# Nanobody mutations against a polymerase/histidinol phosphatase N-terminal domain-containing protein

Target, from Anaerolineae: MKDNSRTIKAEFHCHTVCSPDSSNQLRPLIHTAHERGLSRLAITDHNKIGCALKAKEIDPELIVVGEEILTTGGELLAYYLSEEIPARLSPMETIERLKKQGAFIAVPHPFDIRRHGWKMDVLLEILPHVDALEVFNARCLRGGLNDRALAFAQEKGMRMQAGSDAHSLVELGLAMVELPAFDNPDELRAALEAGQISGRLLSPWDHLKASASIAFGKVISRK

Starting nanobody (VHH): EVQLVESGGGLVQPGGSLRLSCAASGGTSKSNSMGWFRQAPGKEREFVAAINMLRGSTAYADSVKGRFTISADNSKNTAYLQMNSLKPEDTAVYYCAKIYALTGFDWGQGTLVTVSS

Folding the sequences together gives this model.
């Protein structure tokens, strides 16, 4: 039962075994999300929605079907998809297809060029067409990337969100948004106006555990 | 550092209306959003409405949709909450807030709204 007068905790950026660089199996991921107090979990695998759809069938109230999409200009996050968007379309073609399905569109780690962030001129062109910026990403370990994203979002009056970018279970929920409950893209747009971001960066110890878990998980998965 | 001054609370009969105002002054302008929360005796503080002061986008708790309207006057750095069709369940202390996505809230002192015959 939705009561949007009280806040819930949400994770907006995580990966599963459908991503080449993640070992997260769906049922353990769902279990971990509940243990960490998440009421919504967007699954945003690289250029795929298949695992998100399967997870939605397992836990329809928790799971938001999403995708992290590589465009020719940088990466986009999308939520509430019914149709997978292929990689390597132009930014505007990608956005157009997402809007046709009514999806919520966000820009992850906008200034992290090493992880498909955006050149400023292209970012400025797409900004009127997206819903939010990820102003805190738990994997943005180099100093100032999150601060720069926050300052930019404040200057432009953009909705703000956060994500752990979890590729292992230990990372899940390192960044969360506390916000009024939502069940569709329009409600999410509204809820983020009252959103509260909490987050910490991946610690050196957690980083070591995450890397080991992903390596072992990929070996096991291939067998 | 930031001061939030609420006004407009009071006693009103069921079905009546009130308009709350919240003027913000001082501090740094690192928030684009203002909102209203409320707390009835023995209950947790709960979300009522929010507005992005730059974009004008709004959010409402389901319990107040269609009855309450949040608006803003940027020239006065002020948010307003128009409360119509008031019910006894709306009785609470109403708190204005500046909403900072990463650093929490700055709160006003609250204004009491009592809906009673």
């Amino acid at each position: 039962m939705k009561d949007n007068s009280r806040t819930i905790k949400a994770e907006f950026h995580c990966h599963t075994v459908c991503s080449p660089d993640s070992s997260n199996q769906l049922r353990p991921l769902i279990h971990t999300a509940h243990e960490r107090g998440l009421s919504r979990l967007a699954i945003t695998d690289h250029n795929k929605i298949g695992c998100a759809l399967k997870a939605k069938e397992i836990d329809p109230e928790l799971i938001v079907v999403g995708e992290e999409i590589l465009t020719t200009g940088g990466e986009l996050l999308a939520y509430y998809l019914s149709e997978e968007i292929p990689a390597r379309l132009s930014p505007m073609e990608t956005i157009e297809r997402l809007k046709k399905q009514g999806a919520f569109i966000a820009v992850p780690h906008p200034f992290d060029i090493r992880r498909h962030g955006w050149k400023m001129d292209v970012l400025l062109e797409i900004l009127p067409h997206v819903d939010a910026l990820e102003v805190f990403n738990a994997r943005c370990l180099r100093g100032g990337l999150n601060d720069r994203a926050l300052a930019f979002a404040q200057e432009k009056g953009m909705r703000m969100q956060a994500g752990s970018d979890a590729h292992s279970l230990v990372e899940l929920g390192l960044a969360m948004v506390e916000l009024p409950a939502f069940d569709n893209p329009d409600e999410l747009r509204a809820a983020l106006e009252a959103g509260q971001i909490s987050g910490r960066l991946l610690s050196p110890w957690d980083h070591l555990k995450a890397s080991a878990s992903i390596a072992f998980g990929k070996v096991i998965s291939r067998k | 550092e930031v001061q939030l001054v609420e006004s407009g609370g009071g006693l009103v009969q069921p079905g009546g209306s009130l308009r709350l105002s919240c003027a913000a002054s001082g501090g740094t302008s690192k928030s684009n959003s203002m909102g209203w929360f409320r707390q009835a005796p023995g209950k947790e503080r709960e979300f009522v409405a929010a507005i992005n002061m730059l974009r004008g986008s709004t959010a409402y708790a389901d319990s107040v949709k269609g009855r309450f309207t949040i608006s803003a006057d940027n020239s006065k750095n002020t948010a307003y909450l128009q409360m119509n069709s008031l019910k006894p369940e709306d009785t609470a202390v109403y708190y204005c807030a500046k909403i900072y996505a990463l650093t929490g809230f700055d709160w006003g002192q609250g204004t009491l709204v009592t809906v009673s015959s």

The site comprised the target's helix around L150 and Q154, the loop from G157 to M160, the helix and strand spanning A190 to I197, and the N-terminal K2, N4 and S5. The binder met the N-terminus with its framework and the other segments mostly with its CDR loops. Residues are numbered sequentially along each chain, without an antibody scheme.

All structures and binding effects here are computational estimates that only experiments could confirm. Each step made mutations in the baseline, the best binder up to that point.

## Step 1: K30R and I99P

K30R in CDR1 with I99P in CDR3 was predicted to be very harmful, and no reliable complex emerged. K30 had only grazed target Q154, while I99 had packed against target A194. Proline may have distorted the base of CDR3, although the two effects were not separated.

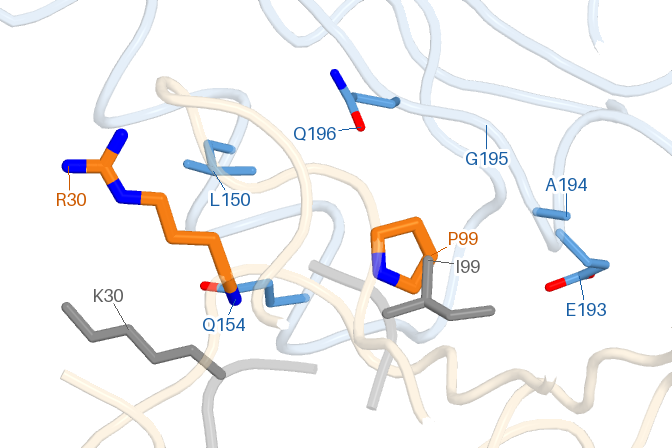
K30R and I99P near target Q154 and A194, with old side chains gray, new ones orange and target residues blue. Here and below, any dashes link polar atoms that lie close in one sampled model; the text counts only contacts that most of the models share.

## Step 2: N32S and S57D

N32S in CDR1 and S57D in CDR2 made binding far less likely, by the model, leaving the placement uncertain. N32 had hydrogen-bonded to the target's Q154 backbone, and S57 to target E193. Serine may have been too short, and aspartate would be expected to repel the glutamate.

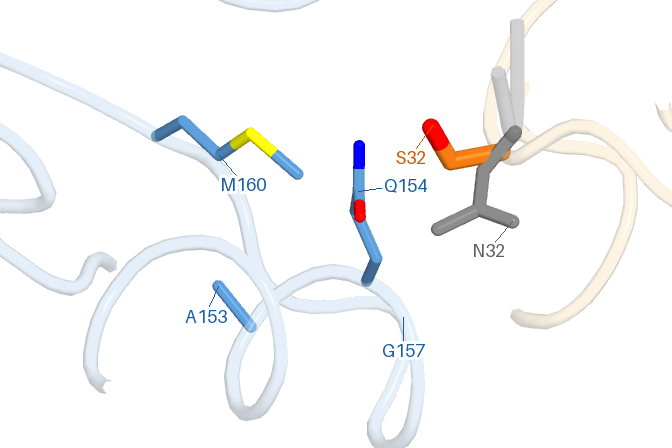
N32S beside target Q154, G157 and M160.

## Step 3: A101S and L102K

The CDR3 pair A101S and L102K greatly underperformed in silico and gave no dependable binding mode. A101 had rested on target M160, and L102 on target L150 and I197. Polar and charged replacements probably suited this hydrophobic patch poorly.

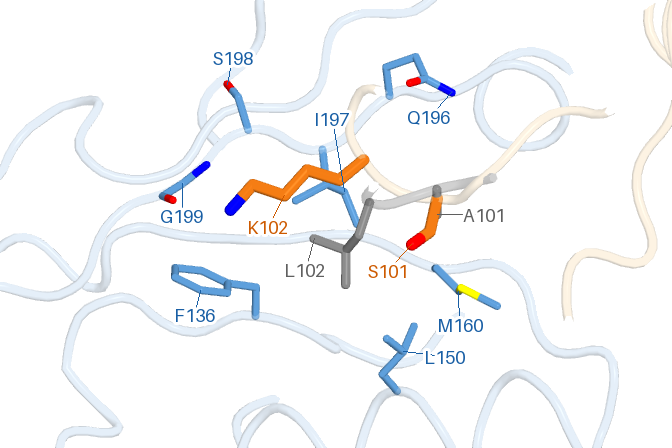
A101S and L102K, overlaid on the earlier pose, near target L150, M160 and I197.

## Step 4: S33R and L54I

With S33R in CDR1 and L54I in CDR2, the binder was predicted to bind much more tightly and became the baseline. Serine had scarcely reached target E193; arginine packed against it and hydrogen-bonded to the backbone of target L192, E193 and G195. Binder N52 also gained packing on E193.

I54 simply kept leucine's contact with target G157. Arginine, whose long side chain can donate hydrogen bonds to exposed carbonyls at a helix end, was therefore the likelier contributor.

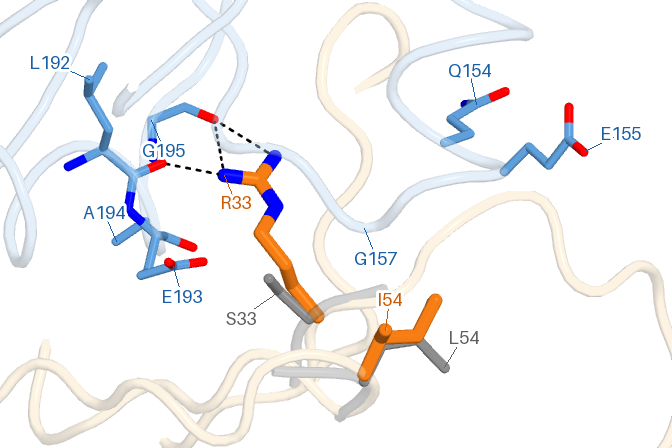
S33R and L54I with target G157 and L192 to G195.

## Step 5: N32Y and L102F

N32Y in CDR1 and L102F in CDR3 proved superior by the score, and both were carried forward. Y32 traded asparagine's bond to the target's Q154 backbone for one to the M158 backbone, and lay against target Q154, G157 and M160. F102 retained target L150 and I197 and added F136. Both rings plausibly helped by covering more surface.

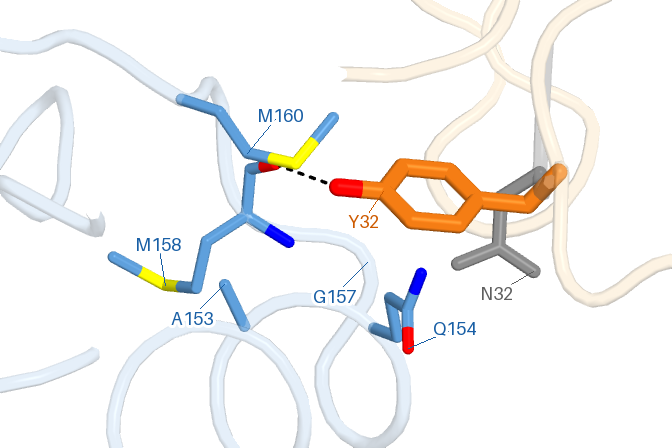
N32Y among target Q154, G157, M158 and M160.

## Step 6: Y32N and R33T

Y32N and R33T, both in CDR1, were far inferior by the score. N32 recovered its bond to the target's Q154 backbone but lacked the ring's packing. T33 hardly reached target E193, and binder N52 lost its hydrogen bond and packing there. The shorter side chains apparently could not span the gap.

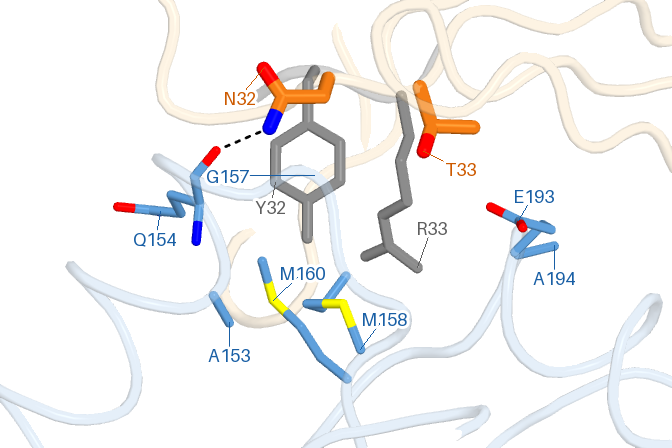
Y32N and R33T near target Q154, M160 and E193.

## Step 7: R55I and T58A

The CDR2 mutations R55I and T58A were predicted to weaken binding sharply. R55 had packed on target G157, despite the like charge of target R159 nearby; isoleucine only brushed the surface. Position 58 stayed marginal to target A190. Framework E46 and F47 also lost hydrogen bonds to target S5, a distant change the local contacts did not explain.

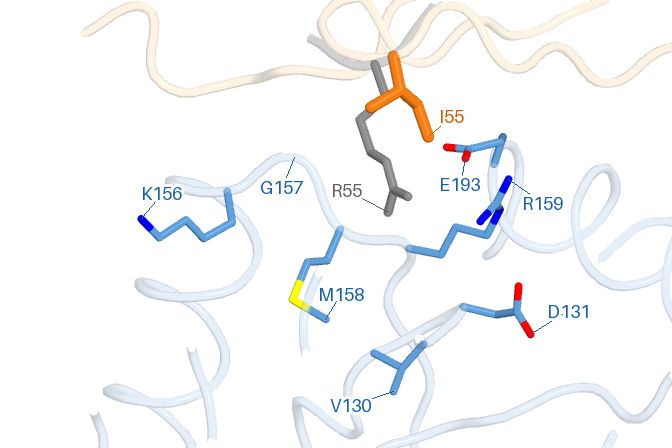
R55I near target K156, G157 and R159.

## Step 8: A50L and T103I

A50L in CDR2 with T103I in CDR3 underperformed badly in silico. L50 touched target E193 as well as A194, but the binder shifted, and position 103 lost its backbone hydrogen bond with target I197. Binder R33 let go of target L192, and E46 of target S5. Extra bulk at position 50 may have displaced the binder.

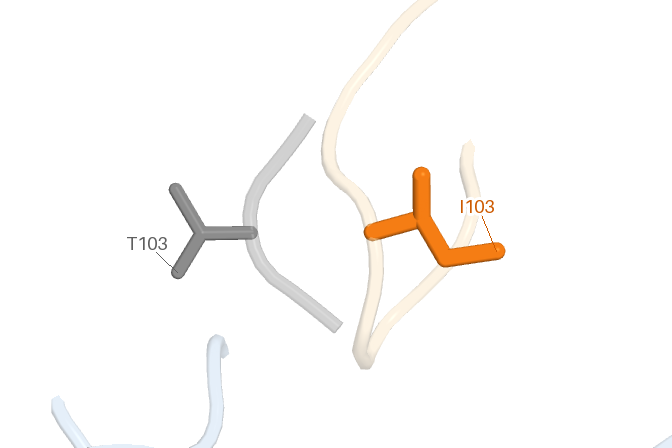
T103I, with the old binder overlaid on the new pose and no target residue near enough to draw.

## Step 9: R33Y and T103V

By the model, a binder carrying R33Y in CDR1 and T103V in CDR3 was much less likely to bind, and it could not be placed with confidence. Tyrosine presumably could not reproduce arginine's bonds to the target's L192, E193 and G195 backbone. T103 had bonded to target I197 through its own backbone, so valine's role was unclear.

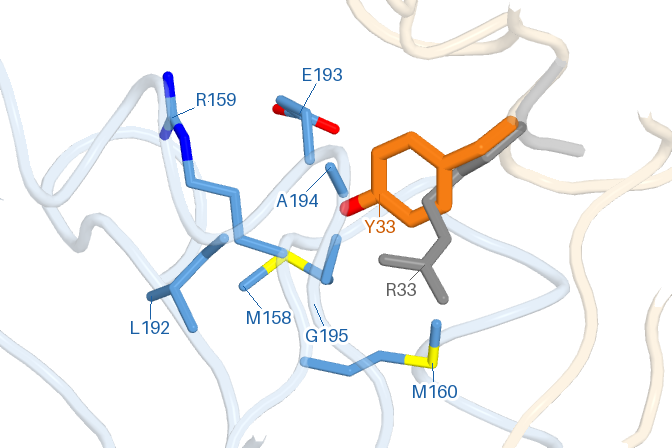
R33Y, overlaid on the earlier pose, beside target L192 to G195.

## Step 10: A101V and F105P

A101V and F105P in CDR3 were predicted to be strongly harmful. V101 kept alanine's contacts with target M160 and I197 and added L150, whereas P105 retained little of phenylalanine's packing on target Q196. Binder A50 and I99 lost target A194, and N52 stopped packing on target E193. Valine's added contact may have cost the fit elsewhere.

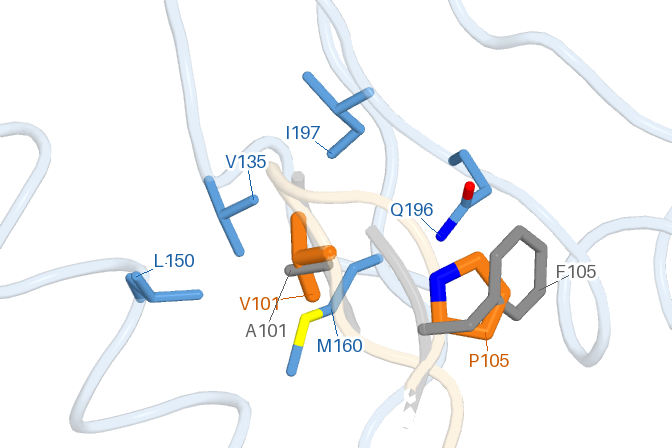
A101V and F105P with target L150, M160, Q196 and I197.

## Step 11: R33N and F102Y

Combining R33N in CDR1 with F102Y in CDR3 gave much weaker predicted binding. N33 bonded to target E193 but missed L192 and G195, and neighbouring binder Y32 lost much of its hold on the target's Q154 to M158 segment. Y102 preserved phenylalanine's contacts, which pointed to position 33 as the likelier cause.

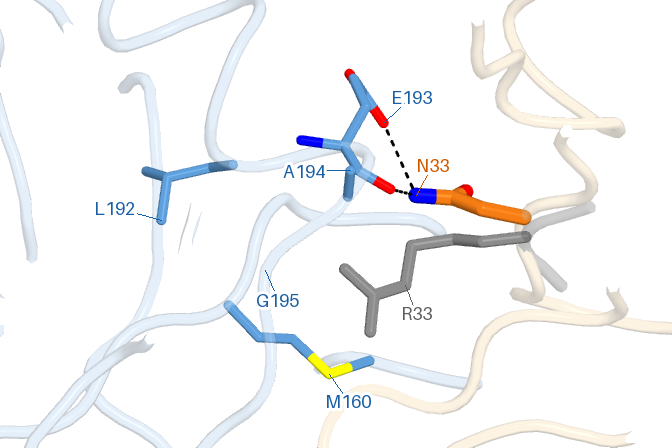
R33N beside target L192, E193 and G195.

## Step 12: R33Y and F105L

R33Y in CDR1, paired with F105L in CDR3, was markedly inferior by the score. As in step 9, no trustworthy complex formed. The recurrence implicated the exchange of arginine for tyrosine, although replacing the F105 ring on target Q196 could have contributed.

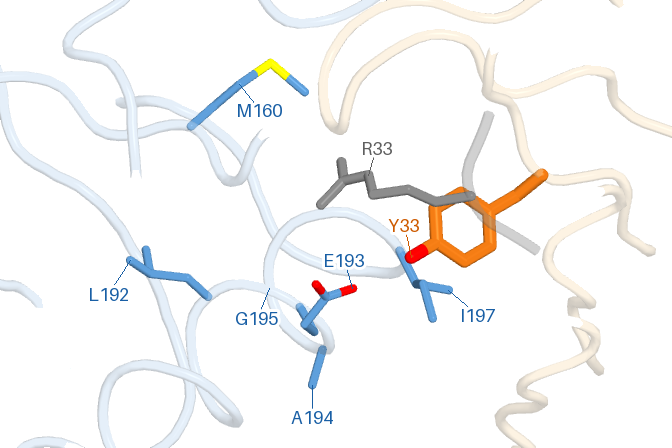
R33Y near target M160, E193 and G195.

## Step 13: I99L and G104Y

The CDR3 mutations I99L and G104Y underperformed in silico. Leucine only skimmed target A194, where isoleucine had packed, and Y104 lost glycine's backbone bond to target Q196. Binder T103 switched its backbone bond from target I197 to Q196. Glycine's flexibility may have helped the loop follow this strand.

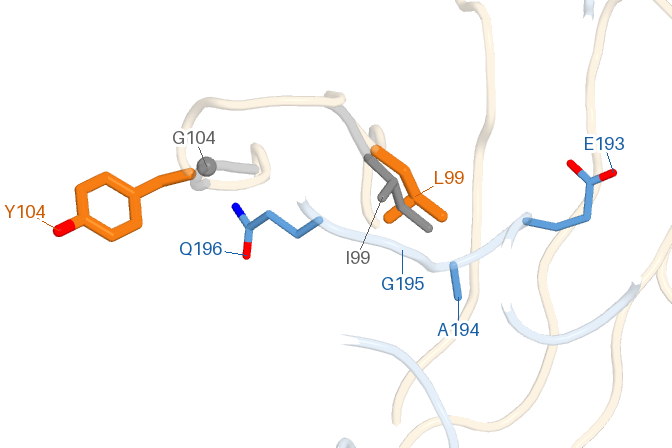
I99L and G104Y near target A194 and Q196.

## Step 14: Y32R and I54W

Y32R in CDR1 and I54W in CDR2 left the design far less likely to bind, by the model. R32 made only glancing contact with target Q154, giving up tyrosine's packing and hydrogen bond. W54 reached target K156 as well as G157, but binder N52 lost its bond to the G157 backbone. Arginine seemed a poor substitute for a flat ring here.

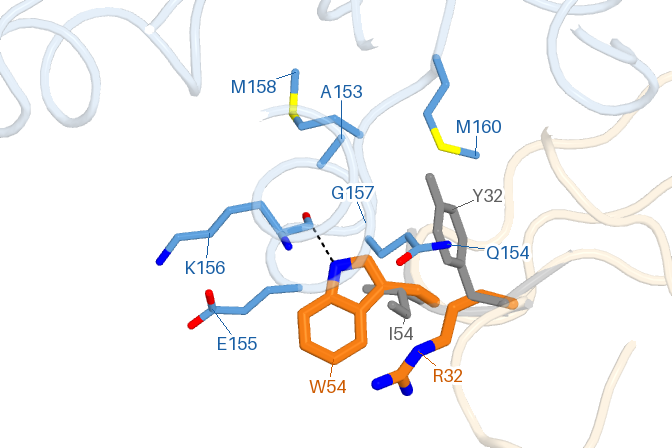
Y32R and I54W with target Q154, K156, G157 and M160.

## Step 15: M53L and F105P

M53L in CDR2 with F105P in CDR3 outperformed the baseline in silico and replaced it. Neither residue at position 53 contacted the target consistently, and P105 packed on target Q196 as phenylalanine had. Binder T103 moved its backbone bond from target I197 to Q196, and A50 moved from target A194 to E193.

These contacts did not clearly explain the gain, though proline may have steadied the loop. Its tolerance here made A101V the stronger suspect in step 10.

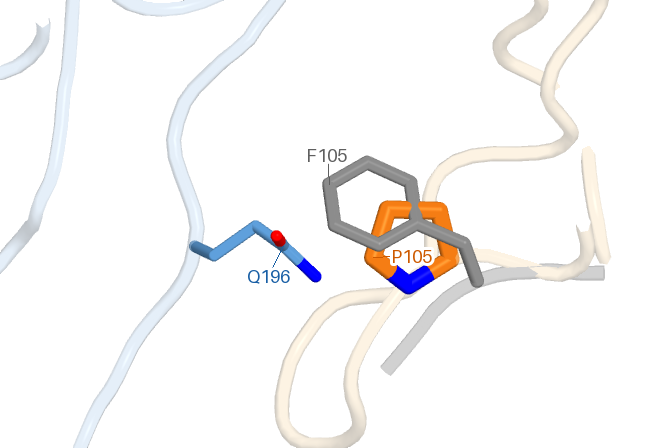
F105P beside target Q196.

## Step 16: N52R and Y100T

N52R in CDR2 and Y100T in CDR3 were predicted to do severe harm, yielding no credible pose. N52 had bridged the target's G157 backbone and E193, a space arginine may have overfilled. Y100 had bonded to target Q196 through its backbone, leaving threonine's effect uncertain.

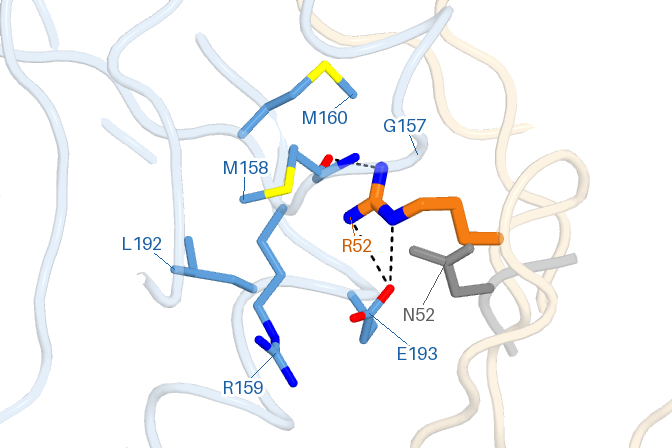
N52R near target G157, R159 and E193.

## Step 17: Y32F and F102Y

Y32F in CDR1 with F102Y in CDR3 was predicted to be harmless but no better, so the baseline stood. F32 kept the packing on target Q154, G157 and M160 without the bond to M158. Y102 still met target F136, L150 and I197, while binder P105 lost its packing on target Q196. Unless the effects cancelled, the rings mattered more than their hydroxyls.

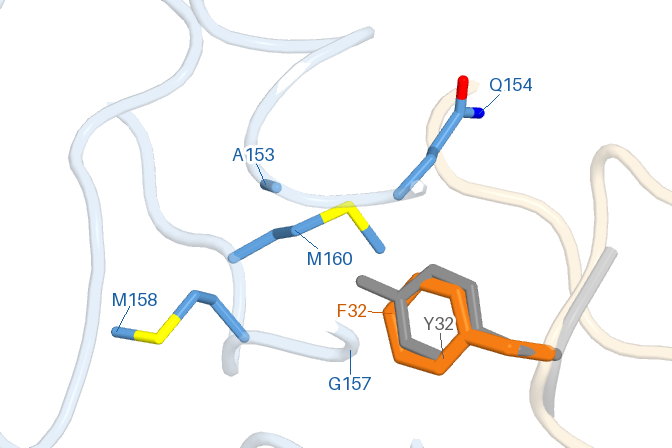
Y32F among target Q154, G157, M158 and M160.

## Final design and target preferences

The best design came from step 15 and carried N32Y, S33R, M53L, L54I, L102F and F105P. It was predicted to bind far more tightly than the start, with a confidently modelled interface.

Final sequence: EVQLVESGGGLVQPGGSLRLSCAASGGTSKSYRMGWFRQAPGKEREFVAAINLIRGSTAYADSVKGRFTISADNSKNTAYLQMNSLKPEDTAVYYCAKIYAFTGPDWGQGTLVTVSS

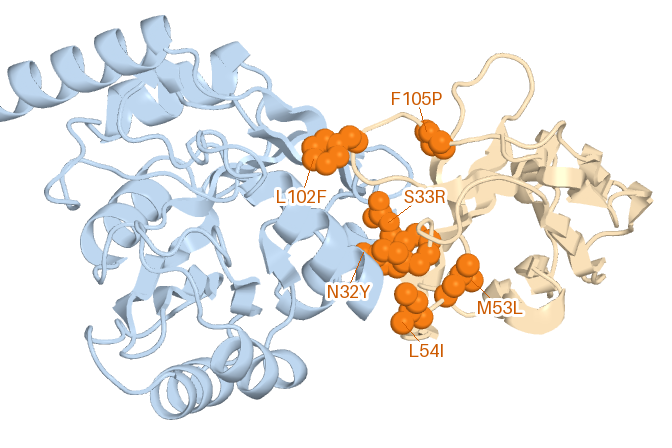
The final complex, with the target pale blue, the binder pale orange and side chains differing from the start as orange spheres.

The predictions favored arginine at binder position 33, reaching the target's L192 to G195 backbone, and aromatic rings at 32, over target G157 and M160, and at 102, against target F136, L150 and I197. They also favored keeping small, neutral polar N52 and S57 at target E193, R55 at target G157, I99 at target A194, and alanine at 50 and 101. CDR3 backbone bonds to target Q196 and I197, with proline accepted at 105, and framework contacts with the target's N-terminus completed the interface.

Because mutations came in pairs, individual effects remained inferences. The predictions argued against replacing R33 or G104, adding bulk at 50, 52 or 101, putting proline at 99, and placing an acid beside target E193 or a charge on the hydrophobic patch around target L150.